The target was a DUF4160 domain-containing protein from Pseudomonadota, possibly a single domain of it.

Target sequence: MVTTARFDDVRVVIYSNDHRPCHVHVMNWEHEAVFHLRCPEGPPQLRINYGFTYRRLKLLCALLTEDLAYQCQQWKEIHGDFD

Starting antibody Fv, numbered sequentially along each chain: VH: QVQLKESGPGLVAPSQSLSITCTVSGLSLTSNGLNWVRQPPGKGLEWLGMIRSDGRTSYNSTLKSRLSISKDNSKSQIFLKMNSLQTIDDARYYCVRFSDTPFERTYWGQGTLVTVSA VL: QAVVTQESALTTSPGETVTLTCRSSTGTVIEYYDVNWVQEKPDHLFTGLIGATNNRLPGVPARFSGSLIGDKAALTITGAQTEDEAIYFCALYRRRVLVFGGGTKLTVL

Predicted complex (target, then binder):
């Protein structure tokens, strides 16, 4: 796994064993969510949520949107193509 | 500075219930979850369960029917209750705050010894 | 609940590199766990070494590192010291459930 960013108490992770389409896992000890990045244009879209509040998910999506170019680059370096 | 301290009964009769309190300083229970772990004499570690910052709990599936974890945020205390104790439950019981960031350490209490005897 | 397997004992010498391993009995790939490594010394002195598979925790000597090797999690001690003689537990965390391995007793001679 590669940790690509940290936002407050959460980390953004790309797994080498995951498959397309391009996505990230956002997690801390208590919660996890999966966002489809929709590379290269975005916006990121929530796929799965394990315990984050709606307010936290909106914040996380905004942070991923600001960092989208970097996250898409990291996905491509690990997996080759976005889809 | 973070400190975790367990307080328990020491001795428990067979078939009775165990109650242990973990008193927490230096961490807010409204933003931190905590775990209960035990170590029987001469054996390895066994995770019992956790309570999250929002009050939701998760338990070791093999012990779930006997366990209850709760907290009091205003007193900075986490509670473990275990029912129907037998001698196999002899252990040192710990509260633990695990770290998932490179910026925080894992915090262990000193542990409290519990012996089940007649 | 998963069974987590570690070597029961390993022996090394000061200055040697030693690798302790940890694997799960489940069908879940090891990469999907958050792996924690904990050191136990006498008397019941527990120290967290590694969190989130490869994050060295504050105050932990640089000779300790966490990684994945094949289907296993690994704790590597690069240049073992005599004070590293201890019991080492891994714990696999996924979806709010944590499972400890049986622990590895490391002897440094």
């Amino acid at each position: 796994m590669v940790t690509t960013a940290r936002f407050d108490d959460v980390r953004v992770v790309i797994y080498s064993n995951d498959h397309r389409p391009c996505h990230v896992h956002v997690m801390n000890w208590e919660h996890e969510a999966v966002f489809h990045l929709r590379c290269p244009e975005g916006p990121p879209q929530l796929r799965i949520n394990y315990g984050f509040t709606y307010r936290r998910l909106k914040l996380l999506c905004a942070l991923l949107t600001e960092d989208l170019a970097y996250q898409c680059q990291q996905w491509k370096e690990i997996h080759g193509d976005f889809d | 500075q973070v400190q975790l301290k367990e307080s328990g009964p020491g001795l428990v009769a067979p078939s009775q219930s165990l109650s242990i309190t973990c008193t927490v300083s230096g961490l807010s229970l409204t933003s931190n979850g905590l775990n209960w772990v035990r170590q029987p004499p001469g054996k390895g570690l066994e995770w019992l369960g956790m309570i999250r910052s929002d009050g939701r709990t998760s338990y070791n599936s093999t012990l779930k029917s006997r366990l209850s974890i709760s907290k009091d945020n205003s007193k900075s205390q986490i509670f473990l209750k275990m029912n129907s104790l037998q001698t196999i439950d002899d252990a040192r019981y710990y509260c633990v705050r695990f770290s998932d960031t490179p910026f925080e350490r894992t915090y262990w209490g000193q542990g409290t010894l519990v012996t089940v005897s007649a | 609940q998963a069974v987590v397997t570690q070597e029961s004992a390993l022996t090394t010498s000061p200055g040697e590199t030693v690798t302790l391993t940890c694997r799960s009995s489940t069908g879940t790939v090891i990469e999907y766990y958050d792996v924690n490594w904990v050191q136990e010394k006498p008397d019941h002195l527990f120290t967290g070494l590694i969190g989130a598979t490869n994050n060295r925790l504050p105050g932990v000597p640089a000779r300790f590192s966490g990684s994945l090797i094949g289907d296993k999690a690994a704790l590597t001690i690069t240049g073992a010291q005599t004070e590293d003689e201890a019991i080492y537990f891994c714990a696999l965390y996924r979806r709010r459930v944590l499972v400890f391995g049986g622990g590895t007793k490391l002897t440094v001679l």

All structures and binding changes described here were predicted by computation, not observed in experiments.

## Trial 1: heavy-chain F98R

Our model suggested that heavy-chain F98R severely hindered recognition of the target. F98, in CDR-H3, had packed against W29, a tryptophan in a target loop, and the variant could not be placed reliably on the target. A flexible, charged arginine was probably a poor substitute for a nonpolar ring beside the indole.

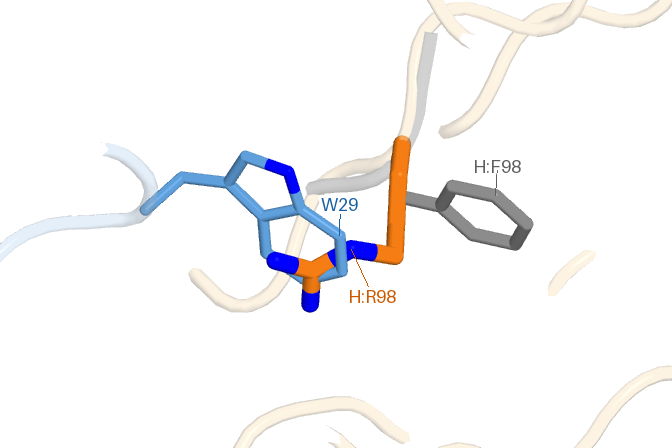
Heavy-chain F98R near target W29, overlaid on the earlier pose, with the old side chain gray, the new one orange and the target blue. Throughout, dashed lines are the polar contacts of just the one model drawn; the description keeps to bonds found in a majority of the models.

## Trial 2: light-chain Y32I and D34E

The predicted affinity of the light-chain Y32I and D34E variant came out far behind that of the running best. In CDR-L1, Y32 had lain against target Y15, N17 and D18, hydrogen bonding to D18 and the N17 backbone, while D34 formed a salt bridge with target R11. No dependable binding pose emerged. Isoleucine lacks the ring and hydroxyl, and the longer glutamate may have misplaced the charge, but their effects could not be separated.

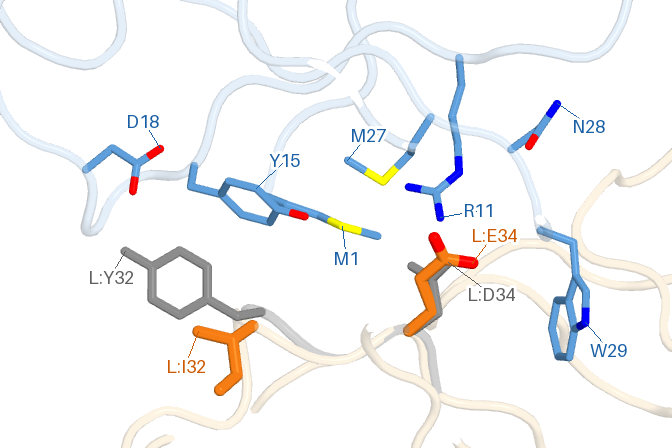
Light-chain Y32I and D34E overlaid on the earlier pose, with target residues including R11, Y15 and D18.

## Trial 3: light-chain E31K

With light-chain E31K, the modelled grip on the target was much looser than before. E31, in CDR-L1, had hydrogen bonded to the backbone of target M1, S16 and N17 and to the latter two side chains, while packing against M1, Y15 and S16. The variant's position was uncertain. This site probably suited a carboxylate, which can accept several hydrogen bonds at once, whereas lysine's charged amine only donates them.

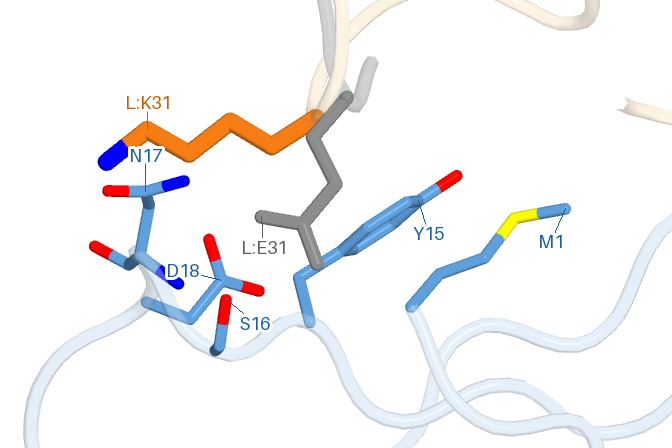
Light-chain E31K overlaid on the earlier pose, beside target M1, Y15, S16, N17 and D18.

## Trial 4: heavy-chain S53Y and light-chain E31T

The variant combining heavy-chain S53Y and light-chain E31T showed greatly reduced predicted binding. S53, in CDR-H2, had held target E30 through both backbone and side-chain hydrogen bonds. The model found no convincing arrangement of the new complex. Tyrosine may have been too bulky for serine's place, and threonine too short and lacking the charge to maintain the light-chain E31 network. Either edit could have caused the loss.

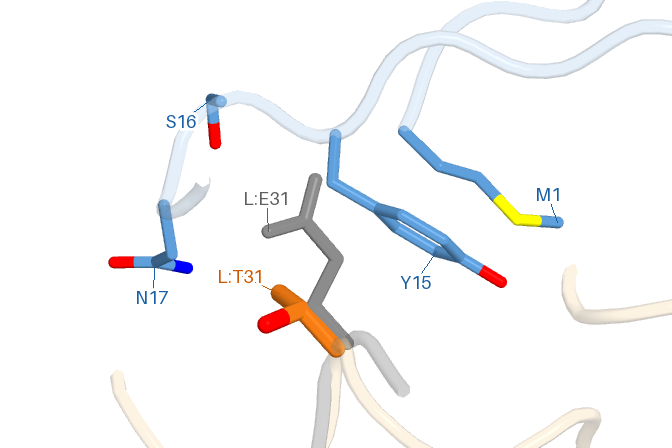
Light-chain E31T overlaid on the earlier pose, beside target M1, Y15, S16 and N17.

## Trial 5: heavy-chain F98N

In this model, heavy-chain F98N appeared to leave the antibody worse at binding the target. The phenyl ring against target W29 gave way to a small amide, and the resulting pose was unreliable. Since both a charged and a neutral polar replacement had fared poorly, the position seemed to need a broad nonpolar surface.

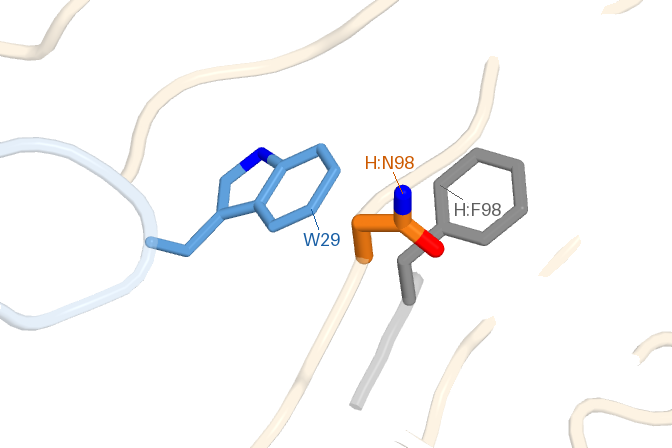
Heavy-chain F98N beside target W29.

## Trial 6: light-chain N36Y

The predicted interface for light-chain N36Y was likely better than that of the running best. Both residues at this CDR-L1 position packed against target W29, but tyrosine offered a larger, aromatic face that plausibly enclosed the indole more fully. The surroundings also shifted: heavy-chain M50 gained packing against W29, while heavy-chain D100 and light-chain L98 lost theirs. N36Y was carried forward.

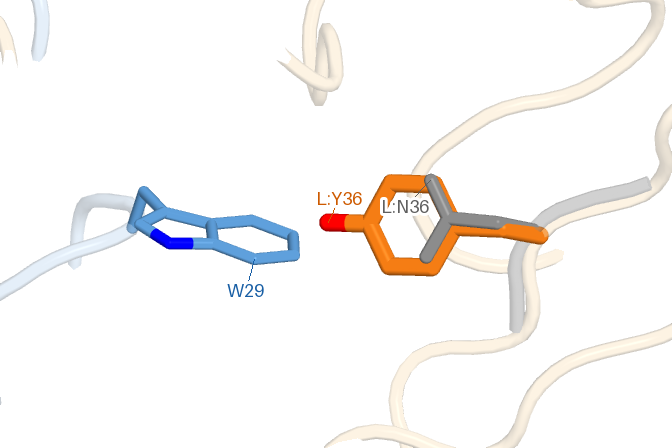
Light-chain N36Y beside target W29.

## Trial 7: heavy-chain D100S

Our model suggested that heavy-chain D100S strongly impaired recognition of the target. D100, in CDR-H3, had hydrogen bonded to the backbone of target W29, and the serine variant had no well-defined placement. Serine can also form hydrogen bonds, so the loss suggested that aspartate's reach or negative charge mattered.

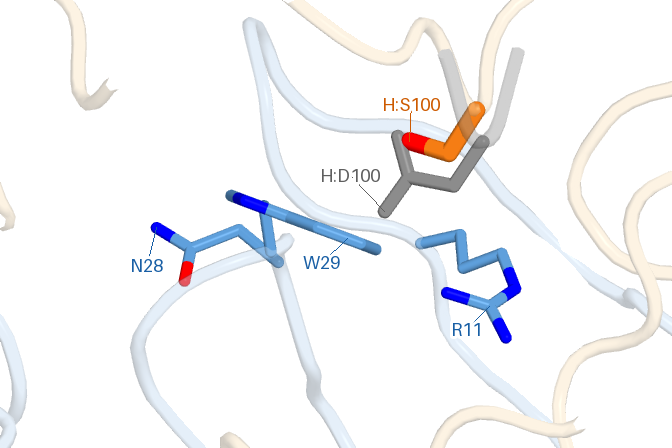
Heavy-chain D100S with target R11, N28 and W29.

## Trial 8: heavy-chain R52F

The computed affinity of the heavy-chain R52F variant came out ahead of the running best. In CDR-H2, R52 had packed against target E30 without forming a salt bridge, despite their opposite charges. Phenylalanine packed against the same residue. It may have covered the glutamate's hydrocarbon portion with less flexibility and no charge to desolvate, although the contacts alone did not explain the gain. R52F was kept.

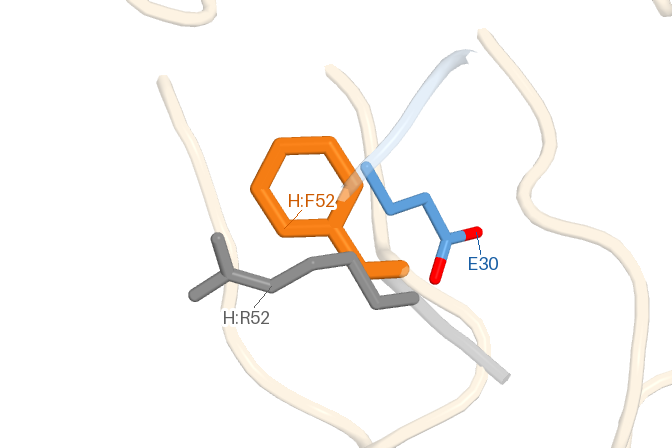
Heavy-chain R52F beside target E30.

## Trial 9: light-chain A52L and R96G

With light-chain A52L and R96G, the predicted grip on the target was tighter than before. In CDR-L2, A52 had grazed target M1 and R11, and leucine added only a light touch on R6. In CDR-L3, glycine gave up R96's hydrogen bond to the target E30 backbone and made no lasting contact.

Elsewhere, light-chain R95 gained a salt bridge with target E32, on a strand. Heavy-chain D100 lost a backbone hydrogen bond to target R6 and a salt bridge with R11, but gained packing on N28 and a hydrogen bond to the W29 backbone. Light-chain N55 lost a hydrogen bond to target R6. The benefit may have come from this rearrangement, and neither edit could be credited alone. Both joined the running best.

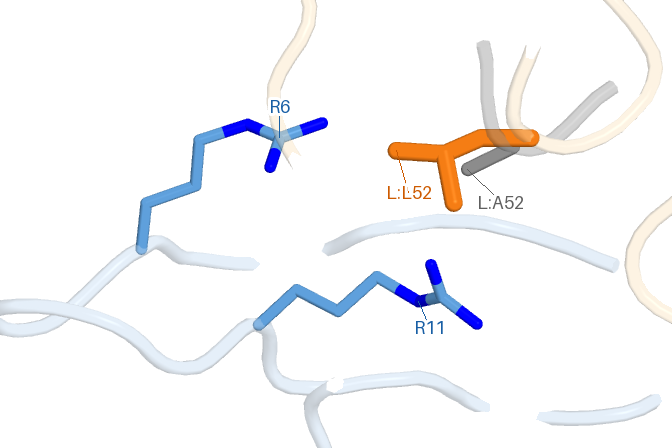
Light-chain A52L with target R6 and R11.

## Trial 10: light-chain T53R

The light-chain T53R variant showed reduced binding in the prediction. T53, in CDR-L2, had only brushed target M1, whereas arginine packed against it. The added contact brought no hydrogen bond or salt bridge, so it may not have repaid the cost of confining a long, charged side chain. The edit was dropped.

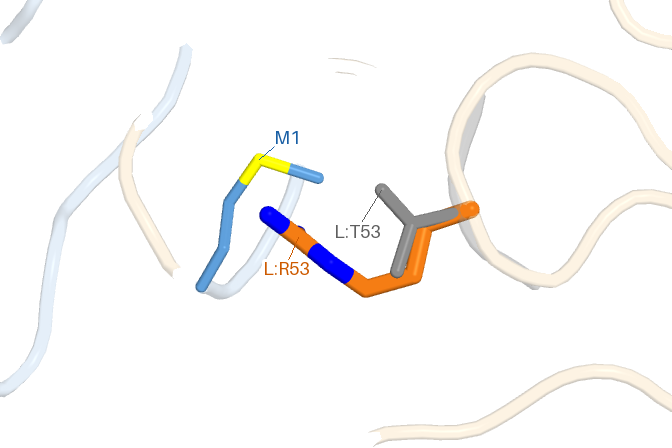
Light-chain T53R beside target M1.

## Trial 11: light-chain Y32S

In this model, light-chain Y32S appeared to make the antibody a poorer binder. Serine scarcely reached target Y15 and lost tyrosine's packing and hydrogen bonds with N17 and D18. Neighbouring light-chain E31 also lost a hydrogen bond to target N17, and a new salt bridge between light-chain R94 and target E32 did not compensate. A hydroxyl was apparently insufficient without the ring that carried it to the target loop.

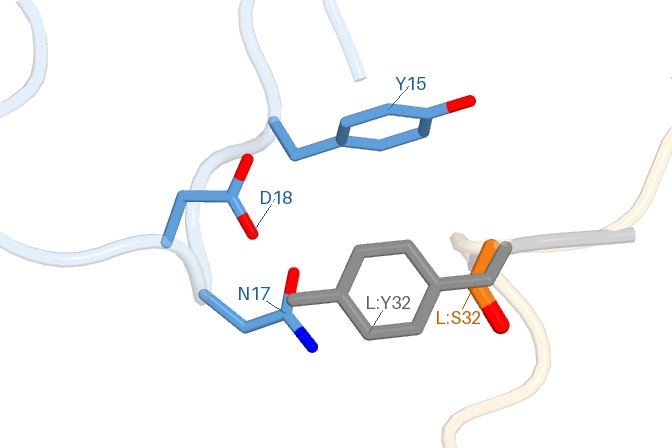
Light-chain Y32S with target Y15, N17 and D18.

## Trial 12: light-chain Y32M and Y93M

The modelled interface for light-chain Y32M with Y93M was likely far worse than that of the running best. Y32 had engaged the target loop from Y15 to D18, while Y93, in CDR-L3, had packed against target W29 and hydrogen bonded to its backbone. The variant could not be positioned with confidence. Methionine retains nonpolar bulk but has neither ring nor hydroxyl, which could have mattered at either site.

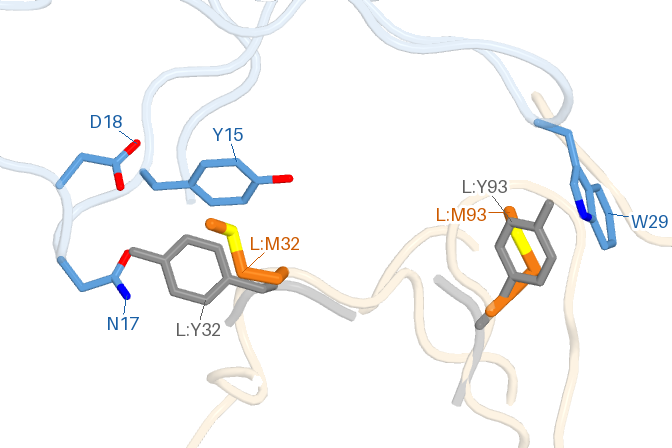
Light-chain Y32M and Y93M with target Y15, N17, D18 and W29.

## Trial 13: heavy-chain M50L

Our model suggested that heavy-chain M50L did not appreciably affect recognition of the target. M50, in CDR-H2, had packed against target W29, which leucine only skimmed. Heavy-chain F52 gained packing against W29, perhaps making up the difference. The running best retained methionine.

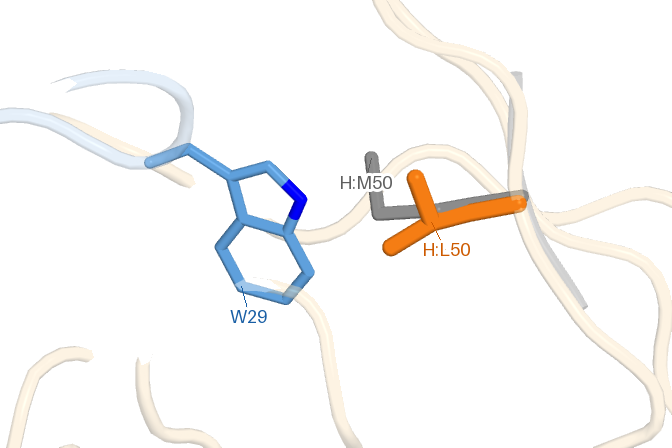
Heavy-chain M50L beside target W29.

## Trial 14: light-chain L52G and Y93M

The expected affinity of the light-chain L52G and Y93M variant fell far behind that of the running best, and no trustworthy pose was found. L52 had made only glancing contacts with target M1, R6 and R11, whereas Y93 had both packed against and hydrogen bonded to target W29. Y93M, shared with trial 12, was therefore the likelier cause, but it was never tested alone, and glycine might also have loosened CDR-L2.

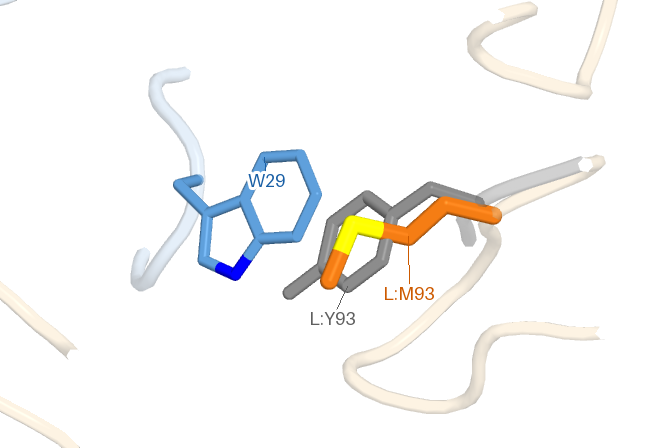
Light-chain Y93M overlaid on the earlier pose, beside target W29.

## Trial 15: heavy-chain F52I and P102I

With heavy-chain F52I and P102I, the computed grip on the target was looser than before. I52 still packed against target E30, and I102, in CDR-H3, against target R6, so the contacts did not account for the decline. Losing either the flat ring or proline's restraint on the loop might have contributed.

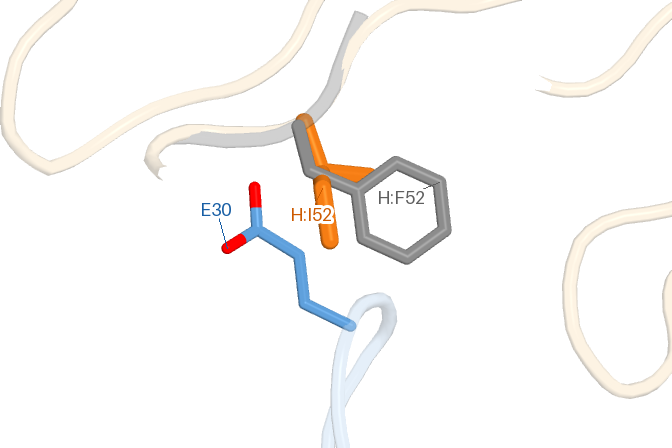
Heavy-chain F52I beside target E30.

## Trial 16: heavy-chain N35K and D100S

The heavy-chain N35K and D100S variant showed sharply reduced predicted binding. In CDR-H1, lysine packed against target W29, which N35 had hardly reached. S100 still packed against W29 but lost aspartate's hydrogen bond to its backbone and contact with target N28. New packing of light-chain V29 on target N17 and a salt bridge from light-chain R94 to target E32 did not offset this. D100S had been costly alone in trial 7 and may have sufficed here, leaving lysine's effect unknown.

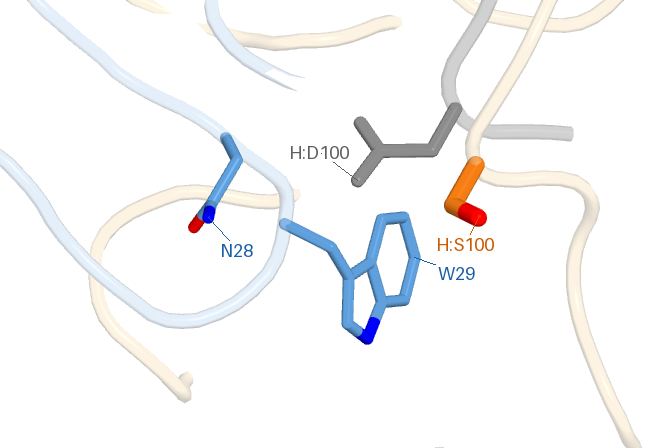
Heavy-chain D100S with target N28 and W29.

## The resulting design

The overall best was the design from trial 9, carrying heavy-chain R52F and light-chain N36Y, A52L and R96G. It had a confidently modelled interface and was predicted to bind far better than the starting antibody.

Final sequence: VH: QVQLKESGPGLVAPSQSLSITCTVSGLSLTSNGLNWVRQPPGKGLEWLGMIFSDGRTSYNSTLKSRLSISKDNSKSQIFLKMNSLQTIDDARYYCVRFSDTPFERTYWGQGTLVTVSA VL: QAVVTQESALTTSPGETVTLTCRSSTGTVIEYYDVYWVQEKPDHLFTGLIGLTNNRLPGVPARFSGSLIGDKAALTITGAQTEDEAIYFCALYRRGVLVFGGGTKLTVL

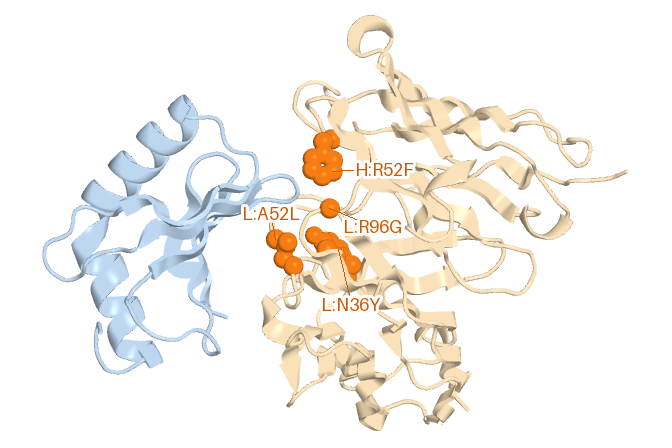
The final complex, with the target pale blue, the antibody pale orange and the changed side chains as orange spheres.

The predictions favored an aromatic and nonpolar enclosure for target W29, built from heavy-chain F98 and M50 and light-chain Y36, Y93 and L98. Leucine was tolerated at heavy-chain 50, but the polar replacements for F98 were not. Heavy-chain D100 and light-chain Y93 also hydrogen bonded to the W29 backbone. Beside target E30, phenylalanine was preferred to arginine at heavy-chain 52, while the small heavy-chain G33 and S53 supplied hydrogen bonds.

For the target loop from Y15 to D18, the predictions favored glutamate at light-chain 31 and tyrosine at light-chain 32. On the strands, light-chain D34 and R95 paired with target R11 and E32, and heavy-chain P102 packed against R6, though none was edited alone. The changes to avoid, by these predictions, were reversing the charge of light-chain E31, shortening light-chain Y32 or heavy-chain D100 to serine, and placing arginine at light-chain 53, where extra contact brought no polar partner.